Engineer: The target is a bacterial VOC domain-containing protein: MPIRRADHVNAETVRWEQSVAFWEGLGFSLVETWGDSGHRAGPPVASEAVVVLAEAPTDPAPFTVFFAAGDLGSGPLPGVDVASPLEDTHWGTRGMRVRDPDGRVHALEEPS

The starting nanobody, numbered sequentially along its chain, is: QVQLVETGGGLVQAGGSLRLSCAASGNTSNIFVMGWYRQAPGKQRELVAAILIFGRTNYADSVQGRFTISRDNAKNAVYLQMNSLTPEDTAVYFCNAHPEDFGPGYTAEDYWGQGTQVTVSS

The predicted pose of the binder on its target:
Amino acid sequence: MPIRRADHVNAETVRWEQSVAFWEGLGFSLVETWGDSGHRAGPPVASEAVVVLAEAPTDPAPFTVFFAAGDLGSGPLPGVDVASPLEDTHWGTRGMRVRDPDGRVHALEEPS
Amino acid sequence: QVQLVETGGGLVQAGGSLRLSCAASGNTSNIFVMGWYRQAPGKQRELVAAILIFGRTNYADSVQGRFTISRDNAKNAVYLQMNSLTPEDTAVYFCNAHPEDFGPGYTAEDYWGQGTQVTVSS
């Protein structure tokens, strides 16, 4: 089984302040942000749970998941729609993208 | 679009230190990875160090323990502290940013700085 954990959820928002308040109300902490107004981003974190919150100018994309994985090269993934095949990244990891039945694209990444 | 500007290169004696800085501007909200690459004359560009959005780092074996990558999200900046430099570290050092982490809307487009020269004399 290649999946080890959900590393983070990617979440877009057109309502930055309200979204930060929402995640903080659930007990997450947002201690860092980057970008400018209209394009802010940062990771609300709670214990082992992480959300990457990113401000979007219009209609936010669906939530997607970034999975930490192991042994992605051990064989085919039967029944899985592979959106991008397994490739080495130039920053020293390797990863792939998979499409769920509703069209959401999730990421799988392992250290190399 | 994202623009990257490197500073901090120069001439240093072997055993010395330098700190490189890279400032990112533009639409930086979807940058997942920032890093440093280097290219010596006649050689291919190689990864030196990378830092992911949560602070995870990856180093080339040749610099492990000598170089430290860090980031300052408030300034949209990444830094490379280079200690115990040797002449083999002489190269042009390039800042790189990759805008997405294989998630929705992933693109292969990288952003590169113009490079800064580091020269280590014996």

Analyst: Every structure and binding outcome here is computed, not measured.

Engineer: Would Ile53Phe with Asn58Leu, both in the nanobody's CDR2, help or hurt?

Analyst: Neither original residue has dependable contacts, since the starting design cannot be confidently placed on the target. The pair is predicted to hurt. Placement stays uncertain, so contacts cannot explain why.

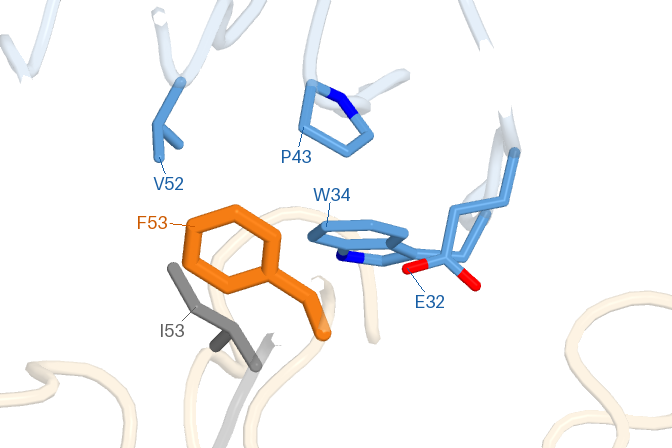
Ile53Phe near target Glu32, Trp34, Pro43 and Val52, with the old side chain gray, the new one orange and target residues blue. In every panel, a dashed line is a polar contact in that particular model; only those that persist from model to model count as bonds in the text.

Engineer: Say we make Ser29Tyr in CDR1 and Phe54Gln in CDR2, neither position having known partners. Gain, loss, or no real change?

Analyst: No real change is predicted. The binding arrangement remains unresolved, and we keep the starting design.

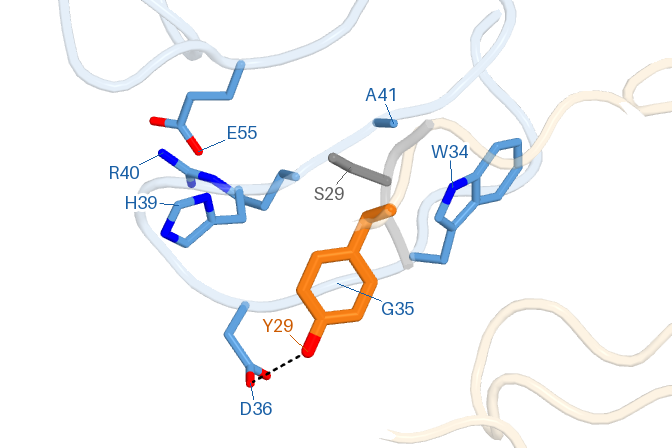
Ser29Tyr near target Trp34, His39 and Arg40.

Engineer: Would I regret ordering Ala50Asn, at another unplaced CDR2 position?

Analyst: Probably; predicted binding worsens. The larger, polar side chain yields no reliable model to explain it.

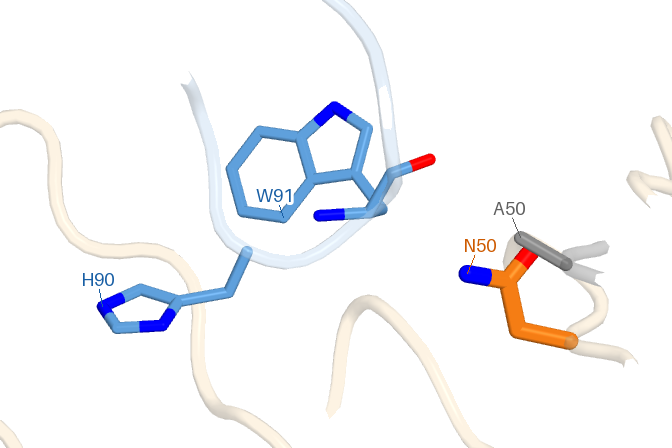
Ala50Asn near target His90 and Trp91.

Engineer: Would Arg56His be worth keeping? That CDR2 arginine has no established partner either.

Analyst: Not especially; computed binding barely changes. Giving up the positive charge leaves the docking just as unsettled.

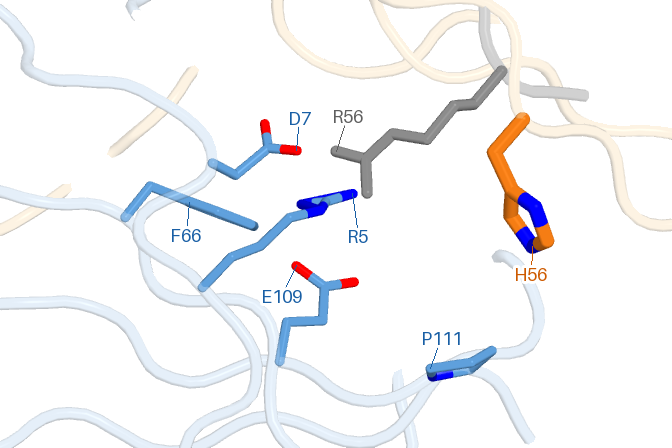
Arg56His near target Arg5, Asp7 and Glu109.

Engineer: Is Phe54Leu favourable or unfavourable, given that Phe54's contacts are unknown?

Analyst: Strongly favourable in the prediction. The nanobody now docks convincingly, with Leu54 against target His8, Pro43 and Val50. That patch probably suits a compact hydrophobic side chain better than a bulky ring or polar glutamine. This becomes the best design so far.

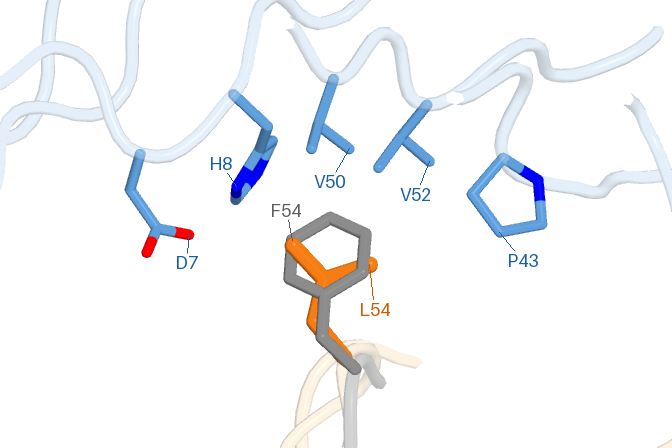
Phe54Leu near target His8, Pro43 and Val50.

Engineer: Verdict on Asn58Met plus Asn96Ser? Asn58 hydrogen-bonds to the backbone of target Trp91, while Asn96 in CDR3 grazes target His90.

Analyst: Detrimental, as modelled. Met58 lies against target Trp91, Gly92 and Thr93 without that bond, and Ser96 has no lasting contact. Binder Ala50 loses Trp91, while Arg56 leaves both its salt bridge with target Glu109 and its like-charged neighbour, target Arg5. The missing hydrogen bond may matter, but neither substitution is isolated.

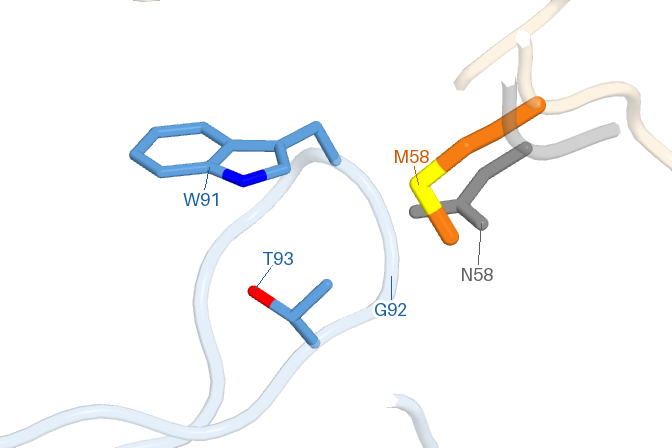
Asn58Met near target Trp91, Gly92 and Thr93.

Engineer: Phe32 in CDR1 rests against target Phe66 and Trp91. Would Phe32Asn help or hurt?

Analyst: It is predicted to hurt. Asn32 holds no consistent contact, presumably being too short and polar to replace that aromatic packing.

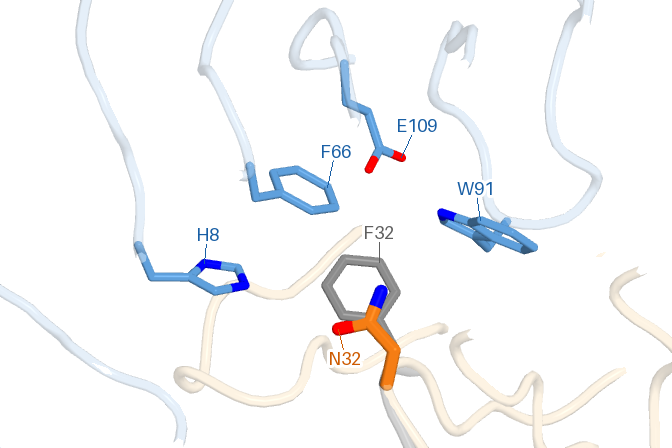
Phe32Asn near target Phe66 and Trp91.

Engineer: Tyr106 in CDR3 only brushes target Ser84 and Arg97. Gain or loss from Tyr106Leu?

Analyst: No real change in expected binding. Leu106 settles against target Ala83 and Val105, apparently trading one modest contribution for another. Tyrosine stays.

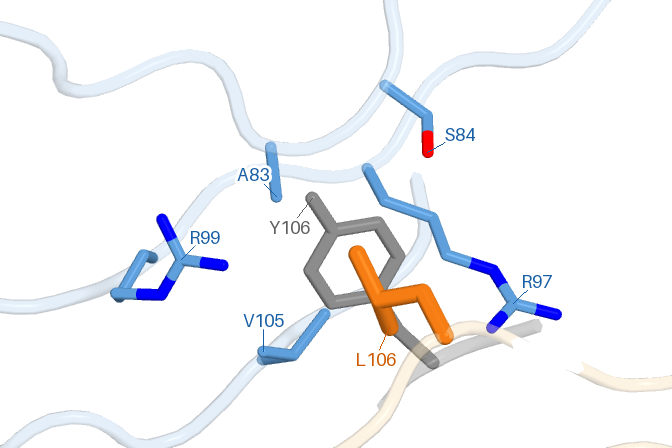
Tyr106Leu near target Ala83, Ser84, Arg97 and Val105.

Engineer: Would I regret Tyr106Phe, with those same light contacts at stake?

Analyst: Not really; predicted binding is about the same. Phe106 leans on target Arg97, and the hydroxyl seems dispensable. We still keep tyrosine.

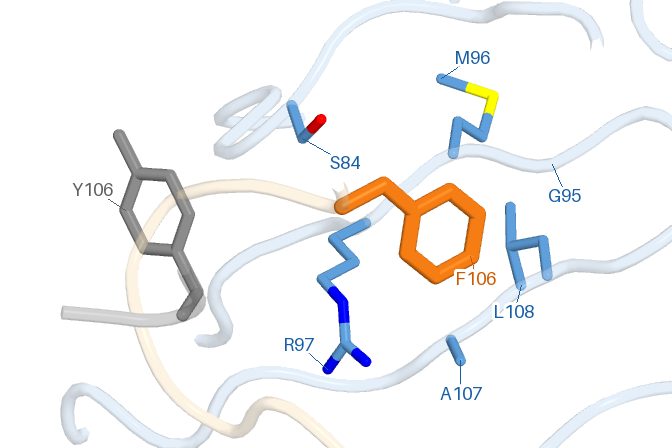
Tyr106Phe near target Ser84 and Arg97, with the old binder laid onto the new pose.

Engineer: His98 in CDR3 sits against target Trp91. Would His98Leu be worth adopting?

Analyst: No, computed binding declines. Leu98 still meets Trp91, so the contacts don't explain it. Histidine's flat, polar ring may simply fit better.

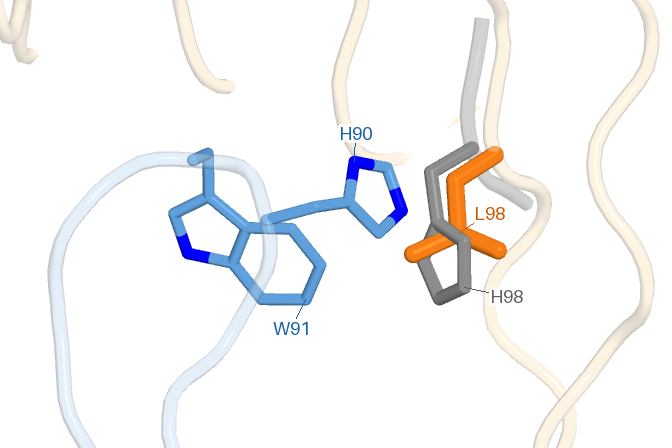
His98Leu near target His90 and Trp91.

Engineer: Is Phe32Pro, replacing the ring beside target Phe66 and Trp91, favourable or unfavourable?

Analyst: Strongly unfavourable in the model, which can no longer place the nanobody reliably. Besides removing the aromatic ring, proline constrains the backbone and may distort CDR1.

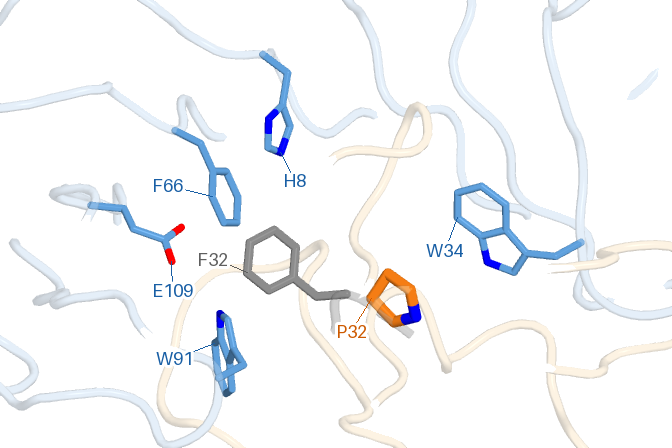
Phe32Pro near target Phe66 and Trp91.

Engineer: Verdict on Phe32Leu, at that same aromatic contact?

Analyst: Predicted to be detrimental. Leu32 only skims target Asn10 and Val52. Hydrophobicity alone apparently cannot replace the ring's reach and shape in this design.

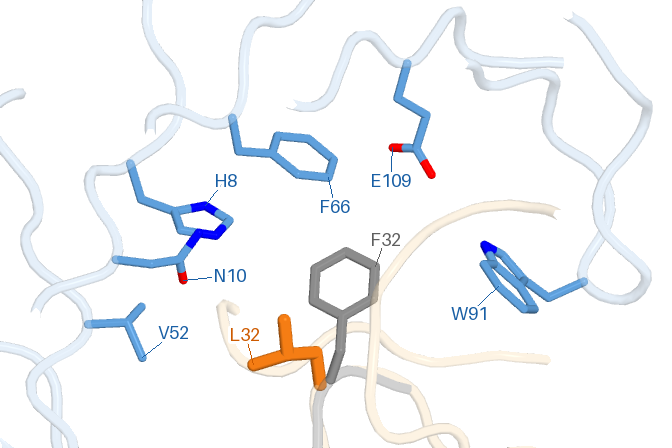
Phe32Leu near target Asn10, Val52, Phe66 and Trp91.

Engineer: Would Ser29Phe with Leu54Phe help or hurt? Ser29 touches target His39, and Leu54 meets target His8, Pro43 and Val50.

Analyst: They are predicted to hurt badly, leaving no trustworthy docking. Restoring Phe54 undoes the earlier gain and could be explanation enough; the effect of Phe29 cannot be separated.

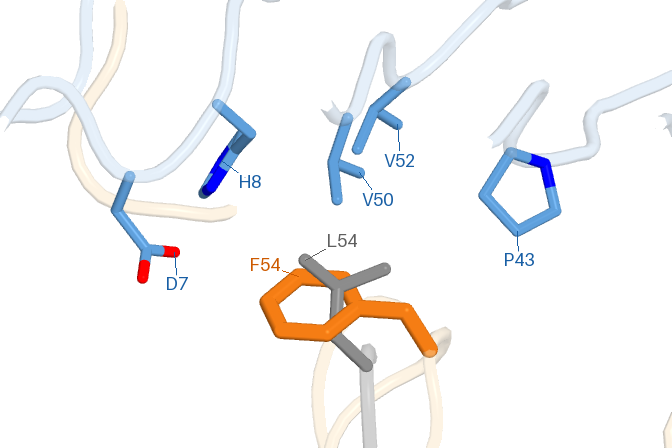
Leu54Phe near target His8, Pro43 and Val50.

Engineer: Ala50 nestles against target Trp91. Say we introduce Ala50Arg: gain or loss?

Analyst: A large predicted loss, and the placement becomes uncertain. Asparagine also fared worse here, suggesting little room for larger, polar side chains beside the tryptophan.

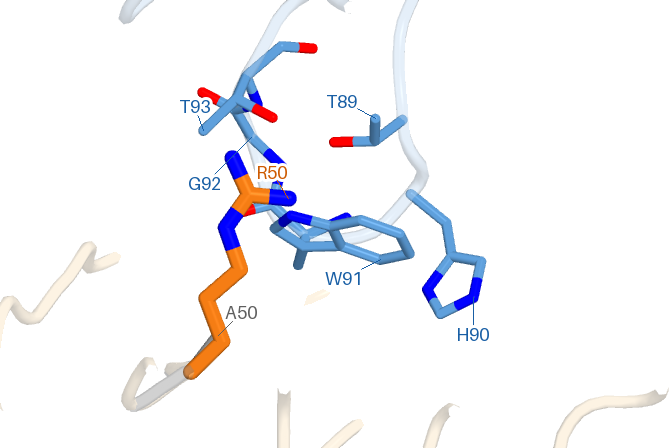
Ala50Arg near target His90 and Trp91, with the variant laid onto the earlier design's pose.

Engineer: Pro104 in CDR3 has no regular target partner. Would I regret Pro104Arg?

Analyst: No, predicted binding improves. Arg104 forms a salt bridge with target Glu12 and lies against target Ala61. Binder Asp101 gains a bridge to target Arg97, though Arg56 loses its bridge to target Glu109. A long, positive side chain plausibly suits this acidic spot. This is now the best design so far.

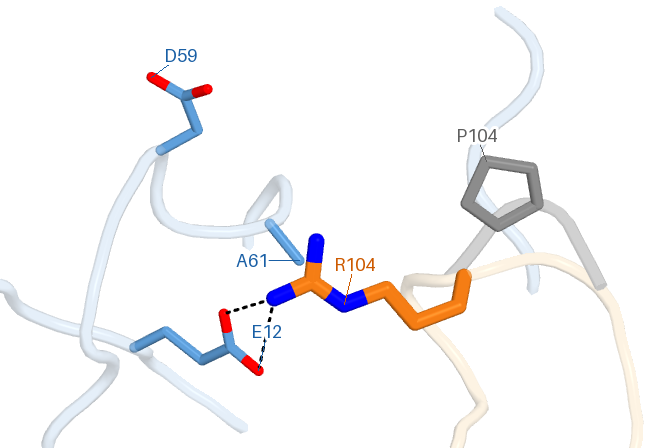
Pro104Arg near target Glu12, Asp59 and Ala61.

Engineer: Would Glu100Thr with Arg104Trp be worth keeping? Glu100 in CDR3 hydrogen-bonds to target Asn10, and Arg104 engages target Glu12 and Ala61.

Analyst: No, modelled binding declines. Thr100 makes only glancing contact with target Asn10 and Phe66, while Trp104 rests on target Ala107 and Glu109. The new packing probably cannot repay the lost polar interactions, though each substitution's share is unknown.

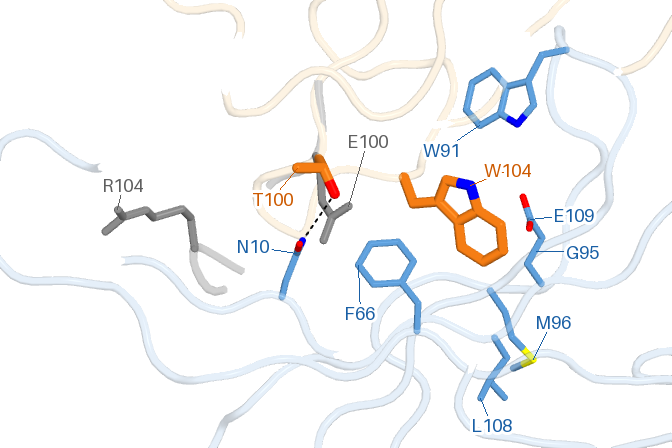
Arg104Trp and Glu100Thr near target Asn10, Phe66 and Glu109, with the old binder laid onto the new pose.

Engineer: Is Arg104Ala alone, at that contact with target Glu12 and Ala61, favourable or unfavourable?

Analyst: Unfavourable, by prediction. Ala104 keeps no stable contact, suggesting that arginine's benefit comes from its charge and reach rather than just the removal of proline.

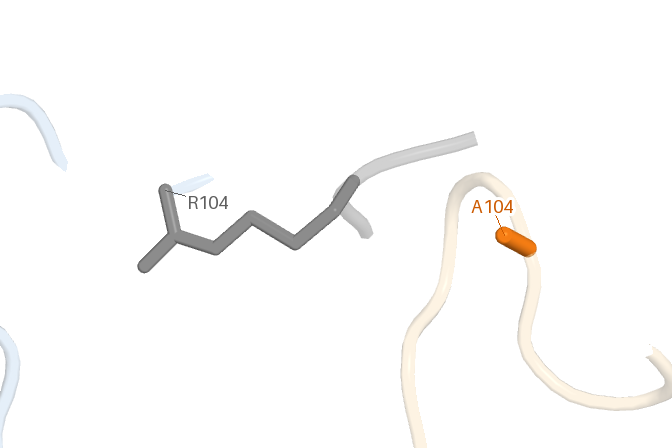
Arg104Ala, with the old binder laid onto the new pose and no target residue close enough to draw.

Engineer: Verdict on Phe32Asn with Pro99Glu? Phe32 now rests only on target Phe66, and Pro99 in CDR3 has no persistent contact.

Analyst: Predicted to be beneficial, so both are carried forward. Neither new residue holds onto the target. Instead, binder Leu52 gains target Trp91 and Phe102 gains target Thr64, while Asp101 loses its bridge to target Arg97 and approaches the like-charged target Glu12. The loops may be resettling, but these mixed changes don't clearly explain the gain. Phe32Asn alone fared worse before Arg104 was present, and Pro99Glu is never tried alone, so neither earns individual credit.

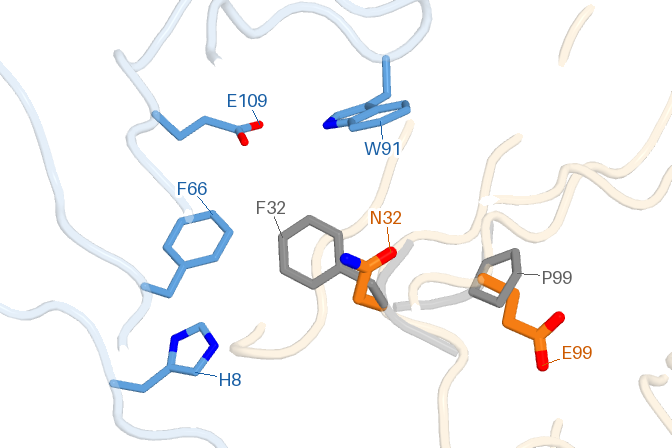
Phe32Asn and Pro99Glu, with target His8, Phe66, Trp91 and Glu109 drawn.

Engineer: Which design is best overall?

Analyst: That last variant, carrying Phe32Asn, Phe54Leu, Pro99Glu and Pro104Arg. It has a confidently modelled interface and far better predicted binding than the start: QVQLVETGGGLVQAGGSLRLSCAASGNTSNINVMGWYRQAPGKQRELVAAILILGRTNYADSVQGRFTISRDNAKNAVYLQMNSLTPEDTAVYFCNAHEEDFGRGYTAEDYWGQGTQVTVSS

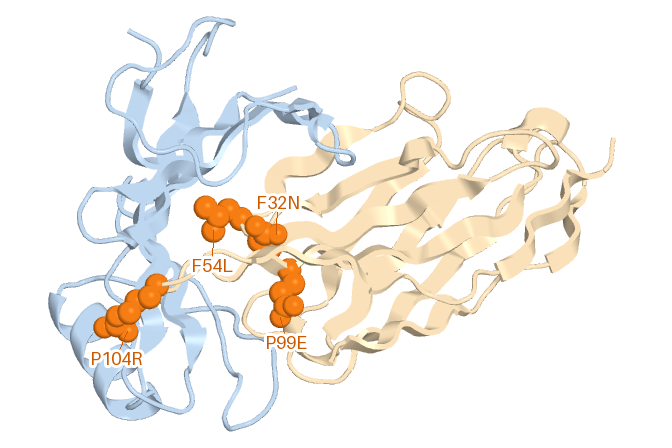
The whole final complex, with the target pale blue, the binder pale orange and side chains differing from the start as orange spheres.

Engineer: What does this target want from a binder?

Analyst: The predictions favour compact hydrophobic packing and close enclosure of an aromatic side chain. Binder Leu54 fills the patch at target His8, Pro43 and Val50, beside Ile53 on target Trp34 and Val52. Target Trp91 is surrounded by binder Val33, Leu47, Ala50, Leu52 and His98, with Asn58 hydrogen-bonding to its backbone.

Polar groups complete the modelled interface. Binder Tyr37 and Asp110 hydrogen-bond to target His90, Asn27 to target His39, and Asn73 to target Glu32. Target Arg97 pairs with binder Glu100 and lies against the rings of Phe102 and Tyr106, although position 106 also tolerates leucine or phenylalanine. Arginine is favoured at binder position 104, where it first reaches target Glu12, though that bridge is not evident in the final model.

The predictions argue against phenylalanine at binder position 54, larger polar residues at 50, leucine at 98, and proline or leucine at 32. Asparagine at 32 is favoured only in the design that also carries Glu99 and Arg104.